Mutating an antibody Fv against a DUF4326 protein

The target is a DUF4326 domain-containing protein: MCKVLNAGAVGKRTSATQVYIGHPSTWGNPFVIGRDGSRAEVIAKYRAWIVAQPALVKALDELRGRDLVCWCAPLACHGDVLVDLANRR

The starting binder is an antibody Fv: VH: QLQLQESGPGLVKPSETLTLTCTVSGGSISAGGSFWVWIRQPPGKGLEWIGHIFYDGSTKYNPSLKSRVTVSVDTSKNQFSLKLNSVAATDTALYYCARDYDSEYEAGIDIWGQGTLVTVSS VL: QSALTQPASVSGSPGQSITISCTGTSSDNVNPALVSWYQQHPGKAPELMIYKARYRPSGVSDRFSGSKSGNTASLTISGLQAEDEADYYCSSITLSDVWVFGGGTKLTVL

Backbone model:
């Protein structure tokens, strides 16, 4: 099962099974906790926003089957959105 | 309070290797969310990203420089370094080290060194 | 040649507003929502003015604002002052996780 991992625990190195999704990467969340709402609201905004980004939607295949690495885990974050979207049929 | 300071030679001969070191003070190079960056600026010209390194040794480089560049980190000395091989006159520039920071609240290259001028000349 | 295009120069009078554009090409797939803006005065290191297209770091005047539309990010400076005369750079990240800077814009305050 593909999951979100904490960069402090596993490091940032991209591999065949792991992709870094925090800043600086193209997968970074443009919505900011506190400025754009709570953690849950920021995640909902990211979901709505990313599906309207044609280049990122096309690139989601690159994330399929891989664990996603950021600083948020185990807290909920934009990585949960990416896991869901990348692994849909 | 975090400060970055570049050090290294001001003059390098063509075809030799440029080595610069950035010393981090007032904070740890291993601090979470931080990437350590090299950027250069030829005289009178714009900014060019060279590459960055995370404290675990992972790197990304500007594709135009990738064949000649190595960035490394020494966590015990709280330093990171740039090595640029086979320099030419076009490598003459002001070289900056910087911190690129990410938290869920703020992001960006928020701390820069003063810059150190490197001239490539015989 | 940069993947981010900025005008080479802009000018304005004190008290006016000006806008500097930063446009990515579709072939480089830069993300305008992750654009940062930097101000650089002569002889000084750049300073971060805007991150994630629209947010100011602590300490940056609210006269500076950022926005995005399509593949273009914009920096707007309102109430233009003499000290705003500087070079301005946008930056973002490509789908290959490579940072790029725009070519820079010289702002002159007349």
């Amino acid at each position: 099962m593909c999951k979100v991992l904490n960069a402090g625990a596993v490091g940032k190195r991209t591999s065949a099974t792991q992709v870094y999704i925090g800043h600086p990467s193209t997968w970074g969340n443009p919505f900011v906790i506190g400025r754009d709402g709570s953690r849950a609201e920021v995640i909902a905004k990211y979901r709505a926003w990313i599906v309207a980004q044609p280049a990122l939607v096309k690139a989601l295949d690159e994330l399929r089957g891989r664990d996603l690495v950021c600083w948020c885990a185990p807290l909920a974050c934009h990585g949960d959105v990416l896991v869901d979207l990348a692994n849909r049929r | 309070q975090l400060q970055l300071q570049e050090s290294g030679p001001g003059l390098v001969k063509p075809s030799e290797t440029l080595t610069l070191t950035c010393t981090v003070s007032g904070g740890s190079i291993s601090a979470g969310g931080s990437f350590w960056v090299w950027i250069r600026q030829p005289p009178g010209k714009g900014l060019e990203w060279i590459g960055h390194i995370f404290y675990d040794g992972s790197t990304k480089y500007n594709p135009s420089l990738k064949s000649r560049v190595t960035v490394s980190v020494d966590t015990s000395k709280n330093q990171f370094s740039l090595k640029l091989n086979s320099v030419a006159a076009t490598d003459t520039a002001l070289y900056y080290c910087a911190r690129d920071y990410d938290s869920e609240y703020e992001a960006g290259i928020d701390i820069w060194g003063q810059g150190t001028l490197v001239t490539v000349s015989s | 040649q940069s993947a981010l295009t900025q005008p080479a120069s802009v000018s304005g009078s004190p008290g006016q507003s000006i806008t500097i554009s930063c446009t990515g090409t579709s072939s480089d797939n830069v993300n305008p929502a992750l654009v940062s803006w930097y101000q650089q005065h002569p002889g000084k290191a750049p300073e971060l003015m805007i991150y994630k297209a629209r947010y100011r770091p602590s300490g940056v005047s609210d006269r500076f604002s950022g926005s995005k539309s399509g593949n273009t990010a914009s920096l707007t400076i309102s109430g233009l002052q003499a000290e705003d005369e500087a070079d301005y750079y946008c930056s973002s990240i490509t789908l290959s996780d490579v940072w790029v800077f725009g070519g820079g814009t010289k702002l002159t305050v007349l």

The site consists mostly of loops, including a stretch from His23 to Asp36, with Tyr20, Trp49 and Trp71 adding aromatic surface. Target residues have no prefix; H: and L: mark the binder's heavy and light chains, each numbered sequentially. Every structure and binding outcome here is computed, with no experiment behind it. Each variant is compared with the parent, the best design so far.

Is H:D56S/H:A107S an improvement or a regression? H:Asp56 in CDR-H2 hydrogen-bonds with Lys12 and Arg13, and H:Ala107 in CDR-H3 rests against His23. It is a predicted improvement and becomes the parent. H:Ser107 stays against His23, but H:Ser56 only grazes Lys12 and Arg13, and other packing on that pair disappears. The contacts do not explain the gain.

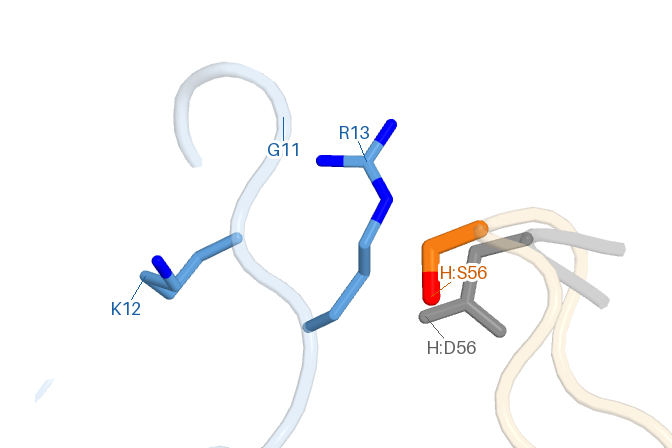
H:D56S beside Lys12 and Arg13, with the old side chain gray, the new one orange and target residues blue. In every panel, a dashed line is a polar contact in that particular model; the discussion ignores those that don't recur across predictions.

True or false: H:S34E/L:R54K weakens binding? H:Ser34 in CDR-H1 has no steady contact, while L:Arg54 in CDR-L2 forms a salt bridge with Asp36. True, predicted binding is weaker. H:Glu34 finds no partner, and L:Lys54 hardly reaches Asp36. Positive charge alone may not replace arginine's reach, though the glutamate could also contribute.

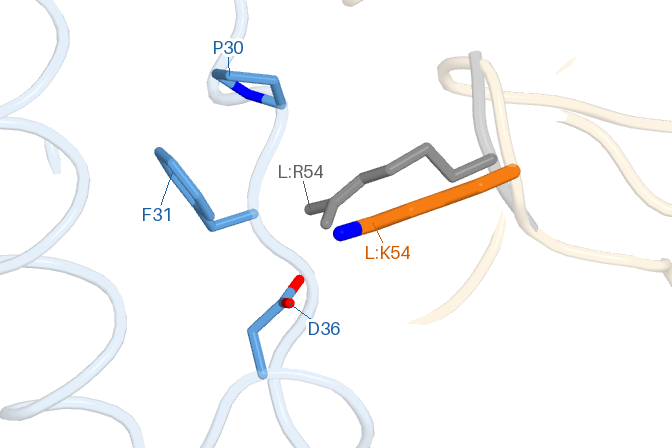
L:R54K with Pro30, Phe31 and Asp36.

If we swap in H:S56A/L:N31F, does the binder hold on differently? H:Ser56 grazes Lys12 and Arg13, and L:Asn31 in CDR-L1 lies against Trp49. Yes, its predicted hold is far weaker. No reliable pose emerges, so crowding by the new ring near Trp49 is only a guess.

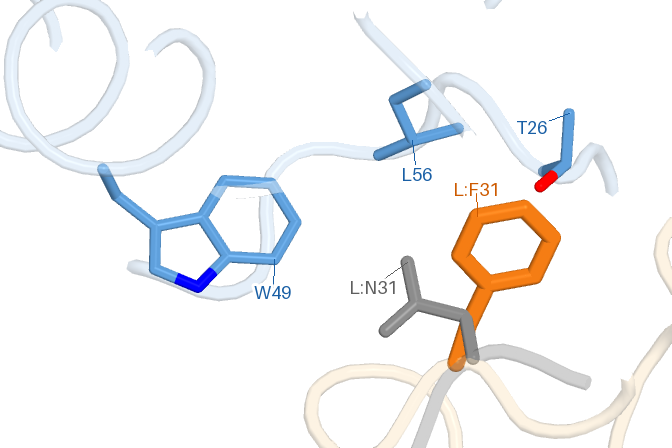
L:N31F laid onto the parent's pose, with Thr26, Trp49 and Leu56.

What happens with H:A31W/L:L34V? H:Ala31 in CDR-H1 has no lasting contact, and L:Leu34 in CDR-L1 covers Thr26, Gly28 and Pro30. Modelled binding gets much weaker, and the binder cannot be placed with confidence. Valine may be too short for that patch, or tryptophan may disturb CDR-H1.

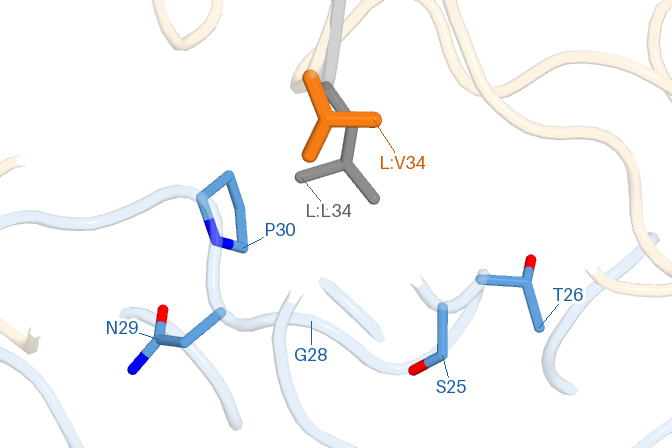
L:L34V beside Thr26, Gly28 and Pro30.

Is H:Y105E/H:S107Q harmful or helpful? In CDR-H3, H:Tyr105 leans on Ile33 and H:Ser107 on His23. Harmful, according to the prediction. H:Gln107 adds a hydrogen bond to His23, but H:Glu105 leaves Ile33 and merely brushes Val32 and Arg35. Losing nonpolar cover on Ile33 may outweigh the new bond.

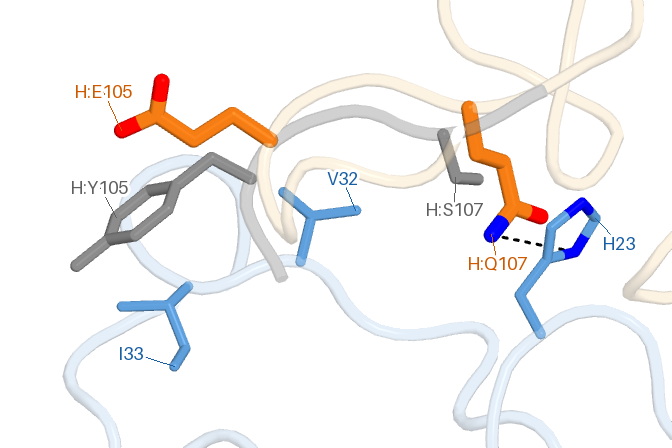
H:Y105E/H:S107Q with His23, Val32 and Ile33.

Is H:F35S/L:Y51A a step forward or back? H:Phe35 in CDR-H1 sits against Tyr20 and Pro24, and framework residue L:Tyr51 hydrogen-bonds to Arg35. It is a large predicted step back, with no trustworthy pose. Removing both rings plausibly costs packing and a hydrogen bond, in unknown proportions.

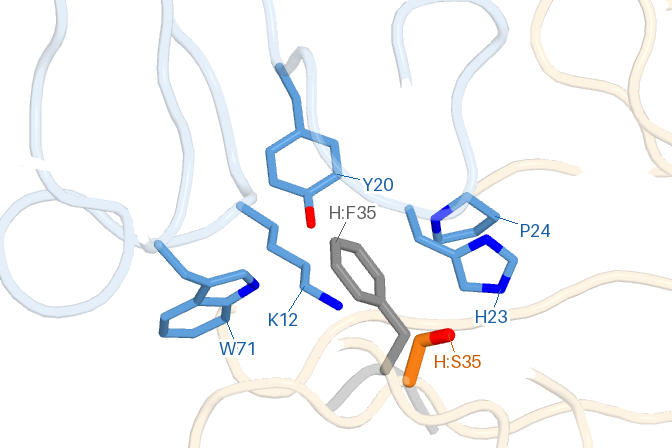
H:F35S among Tyr20, Pro24 and Trp71.

True or false: H:G33R/L:D97S makes a weaker binder? H:Gly33 in CDR-H1 skims Trp71, while L:Asp97 in CDR-L3 touches Ser25 and hydrogen-bonds to the Thr26 backbone. False, it is predicted to be stronger and becomes the parent. H:Arg33 lies against Trp71 and L:Ser97 keeps the aspartate's contacts, although L:Leu34 and L:Leu95 leave Thr26. Arginine's flat, charged end suits aromatic rings and may help, but neither mutation is tested alone.

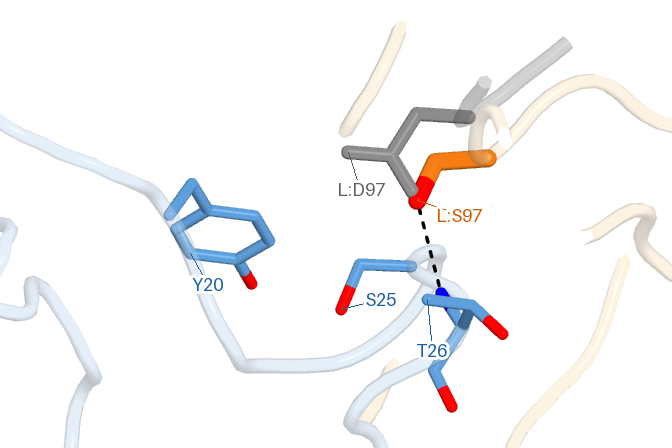
L:D97S with Tyr20, Ser25 and Thr26.

Does H:G108P/L:R54P change the binder's grip? H:Gly108 in CDR-H3 just reaches His23, and L:Arg54 pairs with Asp36. Yes, the computed grip is far weaker. Neither proline makes steady contact, and H:Ser107 leaves His23, though H:Asp102 gains contacts. The lost salt bridge and proline's backbone constraints are both likely costs.

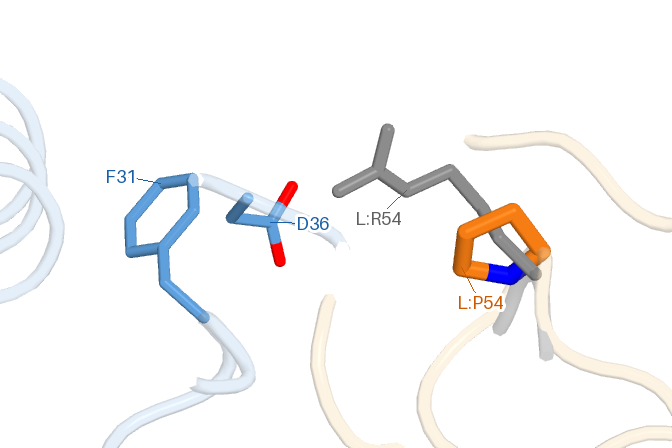
L:R54P near Phe31 and Asp36.

What becomes of binding with H:S107R/L:S97F? H:Ser107 touches His23, and L:Ser97 engages Ser25 and the Thr26 backbone. It is expected to fall sharply. There is no dependable pose to inspect, but either small residue's place may be too tight for its bulky replacement.

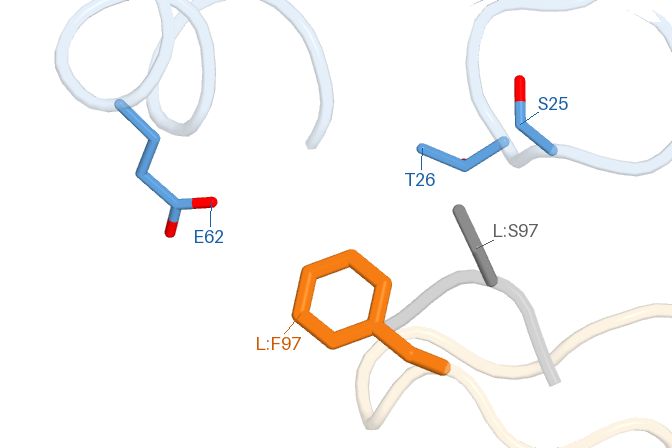
L:S97F laid onto the parent's pose, with Ser25, Thr26 and Glu62.

Does H:S34N/L:I93V help or harm? H:Ser34 lacks a steady partner, and L:Ile93 in CDR-L3 rests on Pro24 and Ser25. It helps predicted binding and becomes the parent. H:Asn34 remains unengaged, while L:Val93 meets Thr26. Hydrogen bonds appear from the L:Thr94 backbone to Thr26 and from L:Trp99 to the Pro24 backbone, as L:Tyr51 loses its bond to Arg35. The smaller valine may let CDR-L3 settle more closely.

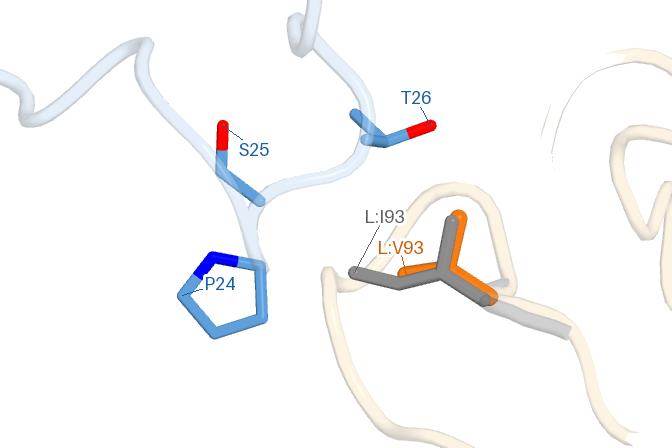
L:I93V beside Pro24, Ser25 and Thr26.

Is H:Y55H/H:K60Y better or worse than the parent? In CDR-H2, H:Tyr55 brushes Gly11 and H:Lys60 has no stable contact. Neither; predicted binding is on par, so the parent stays. H:His55 has no steady partner, and H:Tyr60 only skims Thr14 and Tyr20. Gains and losses elsewhere may cancel out.

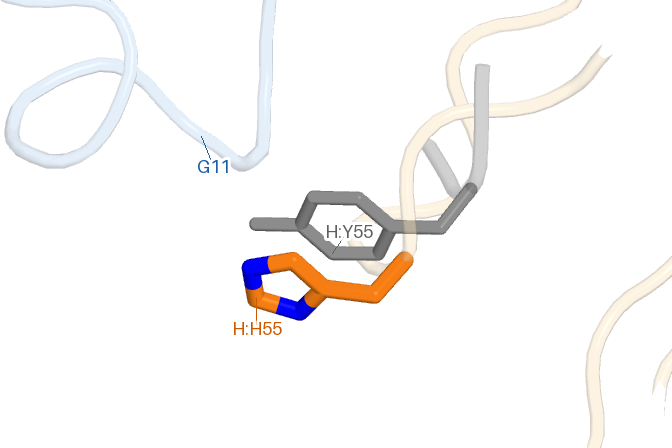
H:Y55H near Gly11.

True or false: H:D100L/H:Y105L reduces binding? H:Asp100 in CDR-H3 touches and hydrogen-bonds to His23, while H:Tyr105 now only grazes Val32 and Ile33. True, and the predicted loss is large. H:Leu100 lies against His23 and Pro24, and H:Leu105 against Ile33, but the bond to His23 vanishes, as do the recently gained CDR-L3 bonds. Nonpolar packing seems a poor substitute for a polar partner at this histidine.

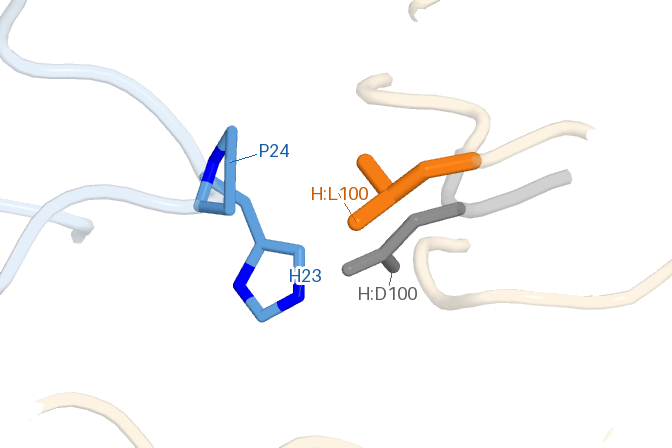
H:D100L with His23 and Pro24.

With H:S107R/L:V93W swapped in, does the hold change? H:Ser107 contacts His23, and L:Val93 contacts Thr26. Yes, the modelled hold weakens greatly. L:Trp93 spans Pro24 to Thr26, but H:Arg107 has no steady contact and L:Thr94 loses its hydrogen bond. Both variants carrying H:Arg107 fare badly, suggesting limited room there, although each also adds a large ring to CDR-L3.

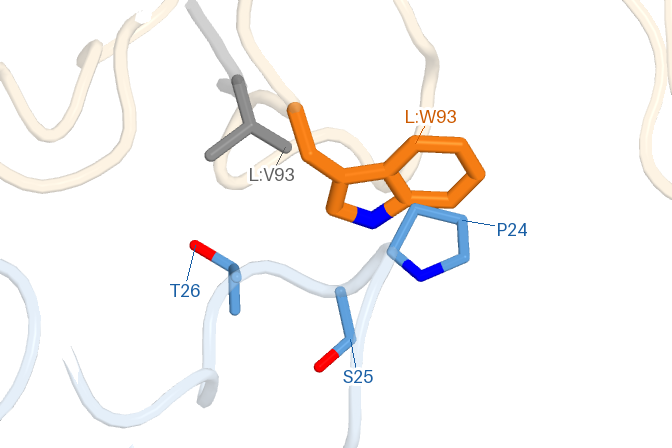
L:V93W beside Pro24, Ser25 and Thr26.

What happens if we go with L:L34P/L:S97N? L:Leu34 rests on Pro30, and L:Ser97 touches Ser25 and bonds to the Thr26 backbone. Predicted binding gets far weaker. The pose shifts: L:Pro34 meets Ser25 and Thr26 instead of Pro30, L:Asn97 keeps only Ser25, and L:Asn31 leaves Trp49. Proline may reshape CDR-L1, with the missing hydrogen bond adding to the cost.

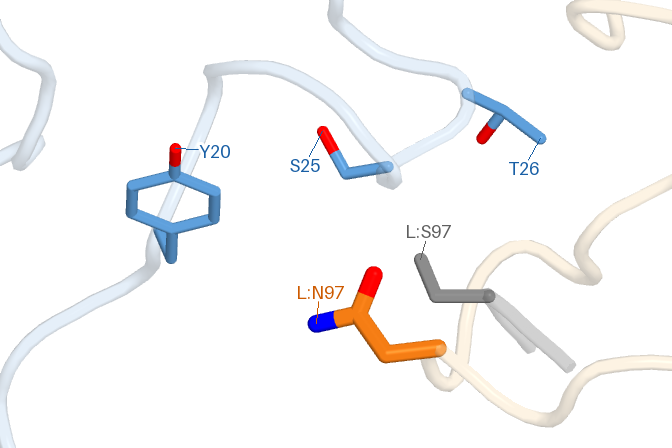
L:S97N with Tyr20, Ser25 and Thr26.

Is H:Y55L/L:Y55W helpful or harmful? H:Tyr55 scarcely meets Gly11, while L:Tyr55 in CDR-L2 covers Val32 and Arg35 and hydrogen-bonds to Asp36. Very helpful, the prediction says, and it becomes the parent. H:Leu55 nestles against Val10 and Arg13, and L:Trp55 keeps the tyrosine's contacts while adding packing on Asp36. H:Phe54 gains Tyr20, H:Ser58 regains Arg13, and H:Gly57 forms a backbone hydrogen bond with Lys12. A better-seated CDR-H2 and the broader ring may both contribute.

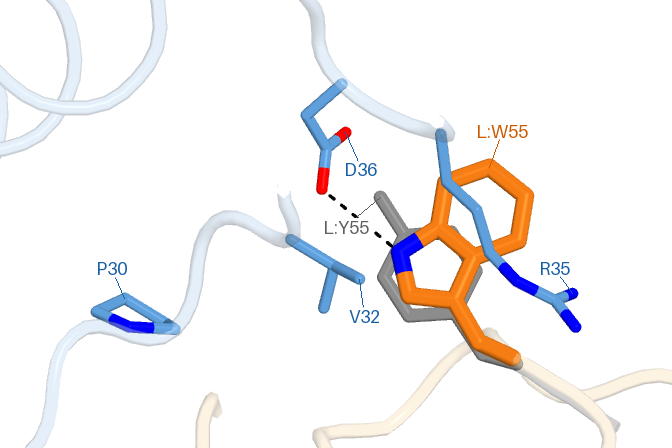
L:Y55W among Val32, Arg35 and Asp36.

Is H:F35N/H:L55Q an improvement or a regression? H:Phe35 lies against Tyr20 and Pro24, and H:Leu55 against Val10 and Arg13. It is a predicted regression. H:Asn35 instead bonds to the His23 backbone and H:Gln55 moves to Trp71, while H:Phe54 loses Trp71 and H:Ser58 loses Arg13 and Thr14. The amides apparently cannot make up for the hydrophobic packing they replace.

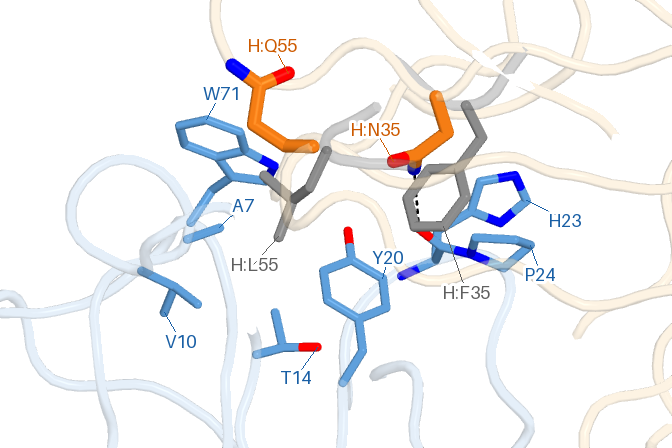
H:F35N/H:L55Q with Val10, Tyr20, His23, Pro24 and Trp71.

The best design carries H:G33R/H:S34N/H:Y55L/H:D56S/H:A107S and L:Y55W/L:I93V/L:D97S. It has a confidently modelled interface and is predicted to bind far better than the start.

Its sequence is: VH: QLQLQESGPGLVKPSETLTLTCTVSGGSISAGRNFWVWIRQPPGKGLEWIGHIFLSGSTKYNPSLKSRVTVSVDTSKNQFSLKLNSVAATDTALYYCARDYDSEYESGIDIWGQGTLVTVSS VL: QSALTQPASVSGSPGQSITISCTGTSSDNVNPALVSWYQQHPGKAPELMIYKARWRPSGVSDRFSGSKSGNTASLTISGLQAEDEADYYCSSVTLSSVWVFGGGTKLTVL

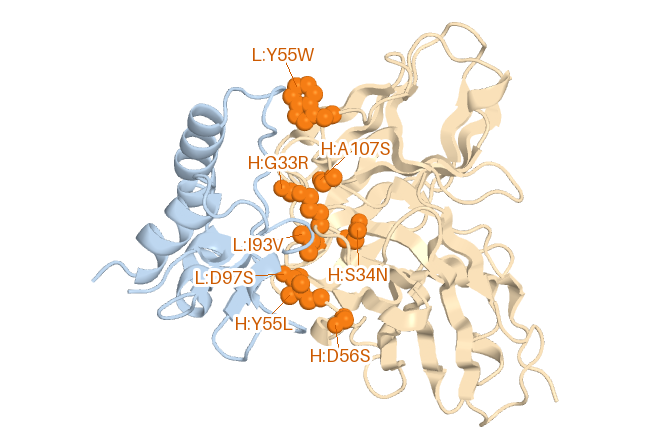
The whole final complex, with the target pale blue, the binder pale orange and side chains that differ from the start as orange spheres.

Because the mutations come in pairs, preferences at single positions remain inferences. Around His23 and Pro24, the predictions favor hydrogen-bonding aspartates at H:100 and H:102, a small residue at H:107, and the rings of H:Phe35 and L:Trp99. Along Ser25 and Thr26 they favor compact side chains, as in L:Val93 and L:Ser97, with L:Leu34 covering Pro30 and L:Asn31 against Trp49.

Toward Asp36, they favor arginine at L:54 for the salt bridge and a broad, hydrogen-bonding aromatic at L:55, while H:Glu104 pairs with Arg39 and H:Tyr105 covers Ile33. Elsewhere on the heavy chain they favor an aliphatic residue at H:55 against Val10 and arginine at H:33 against Trp71. They disfavor prolines at the loop positions tried, bulk at H:107, L:93 or L:97, small polar replacements for H:Phe35, and trading the hydrogen bond of H:Asp100 for nonpolar contact.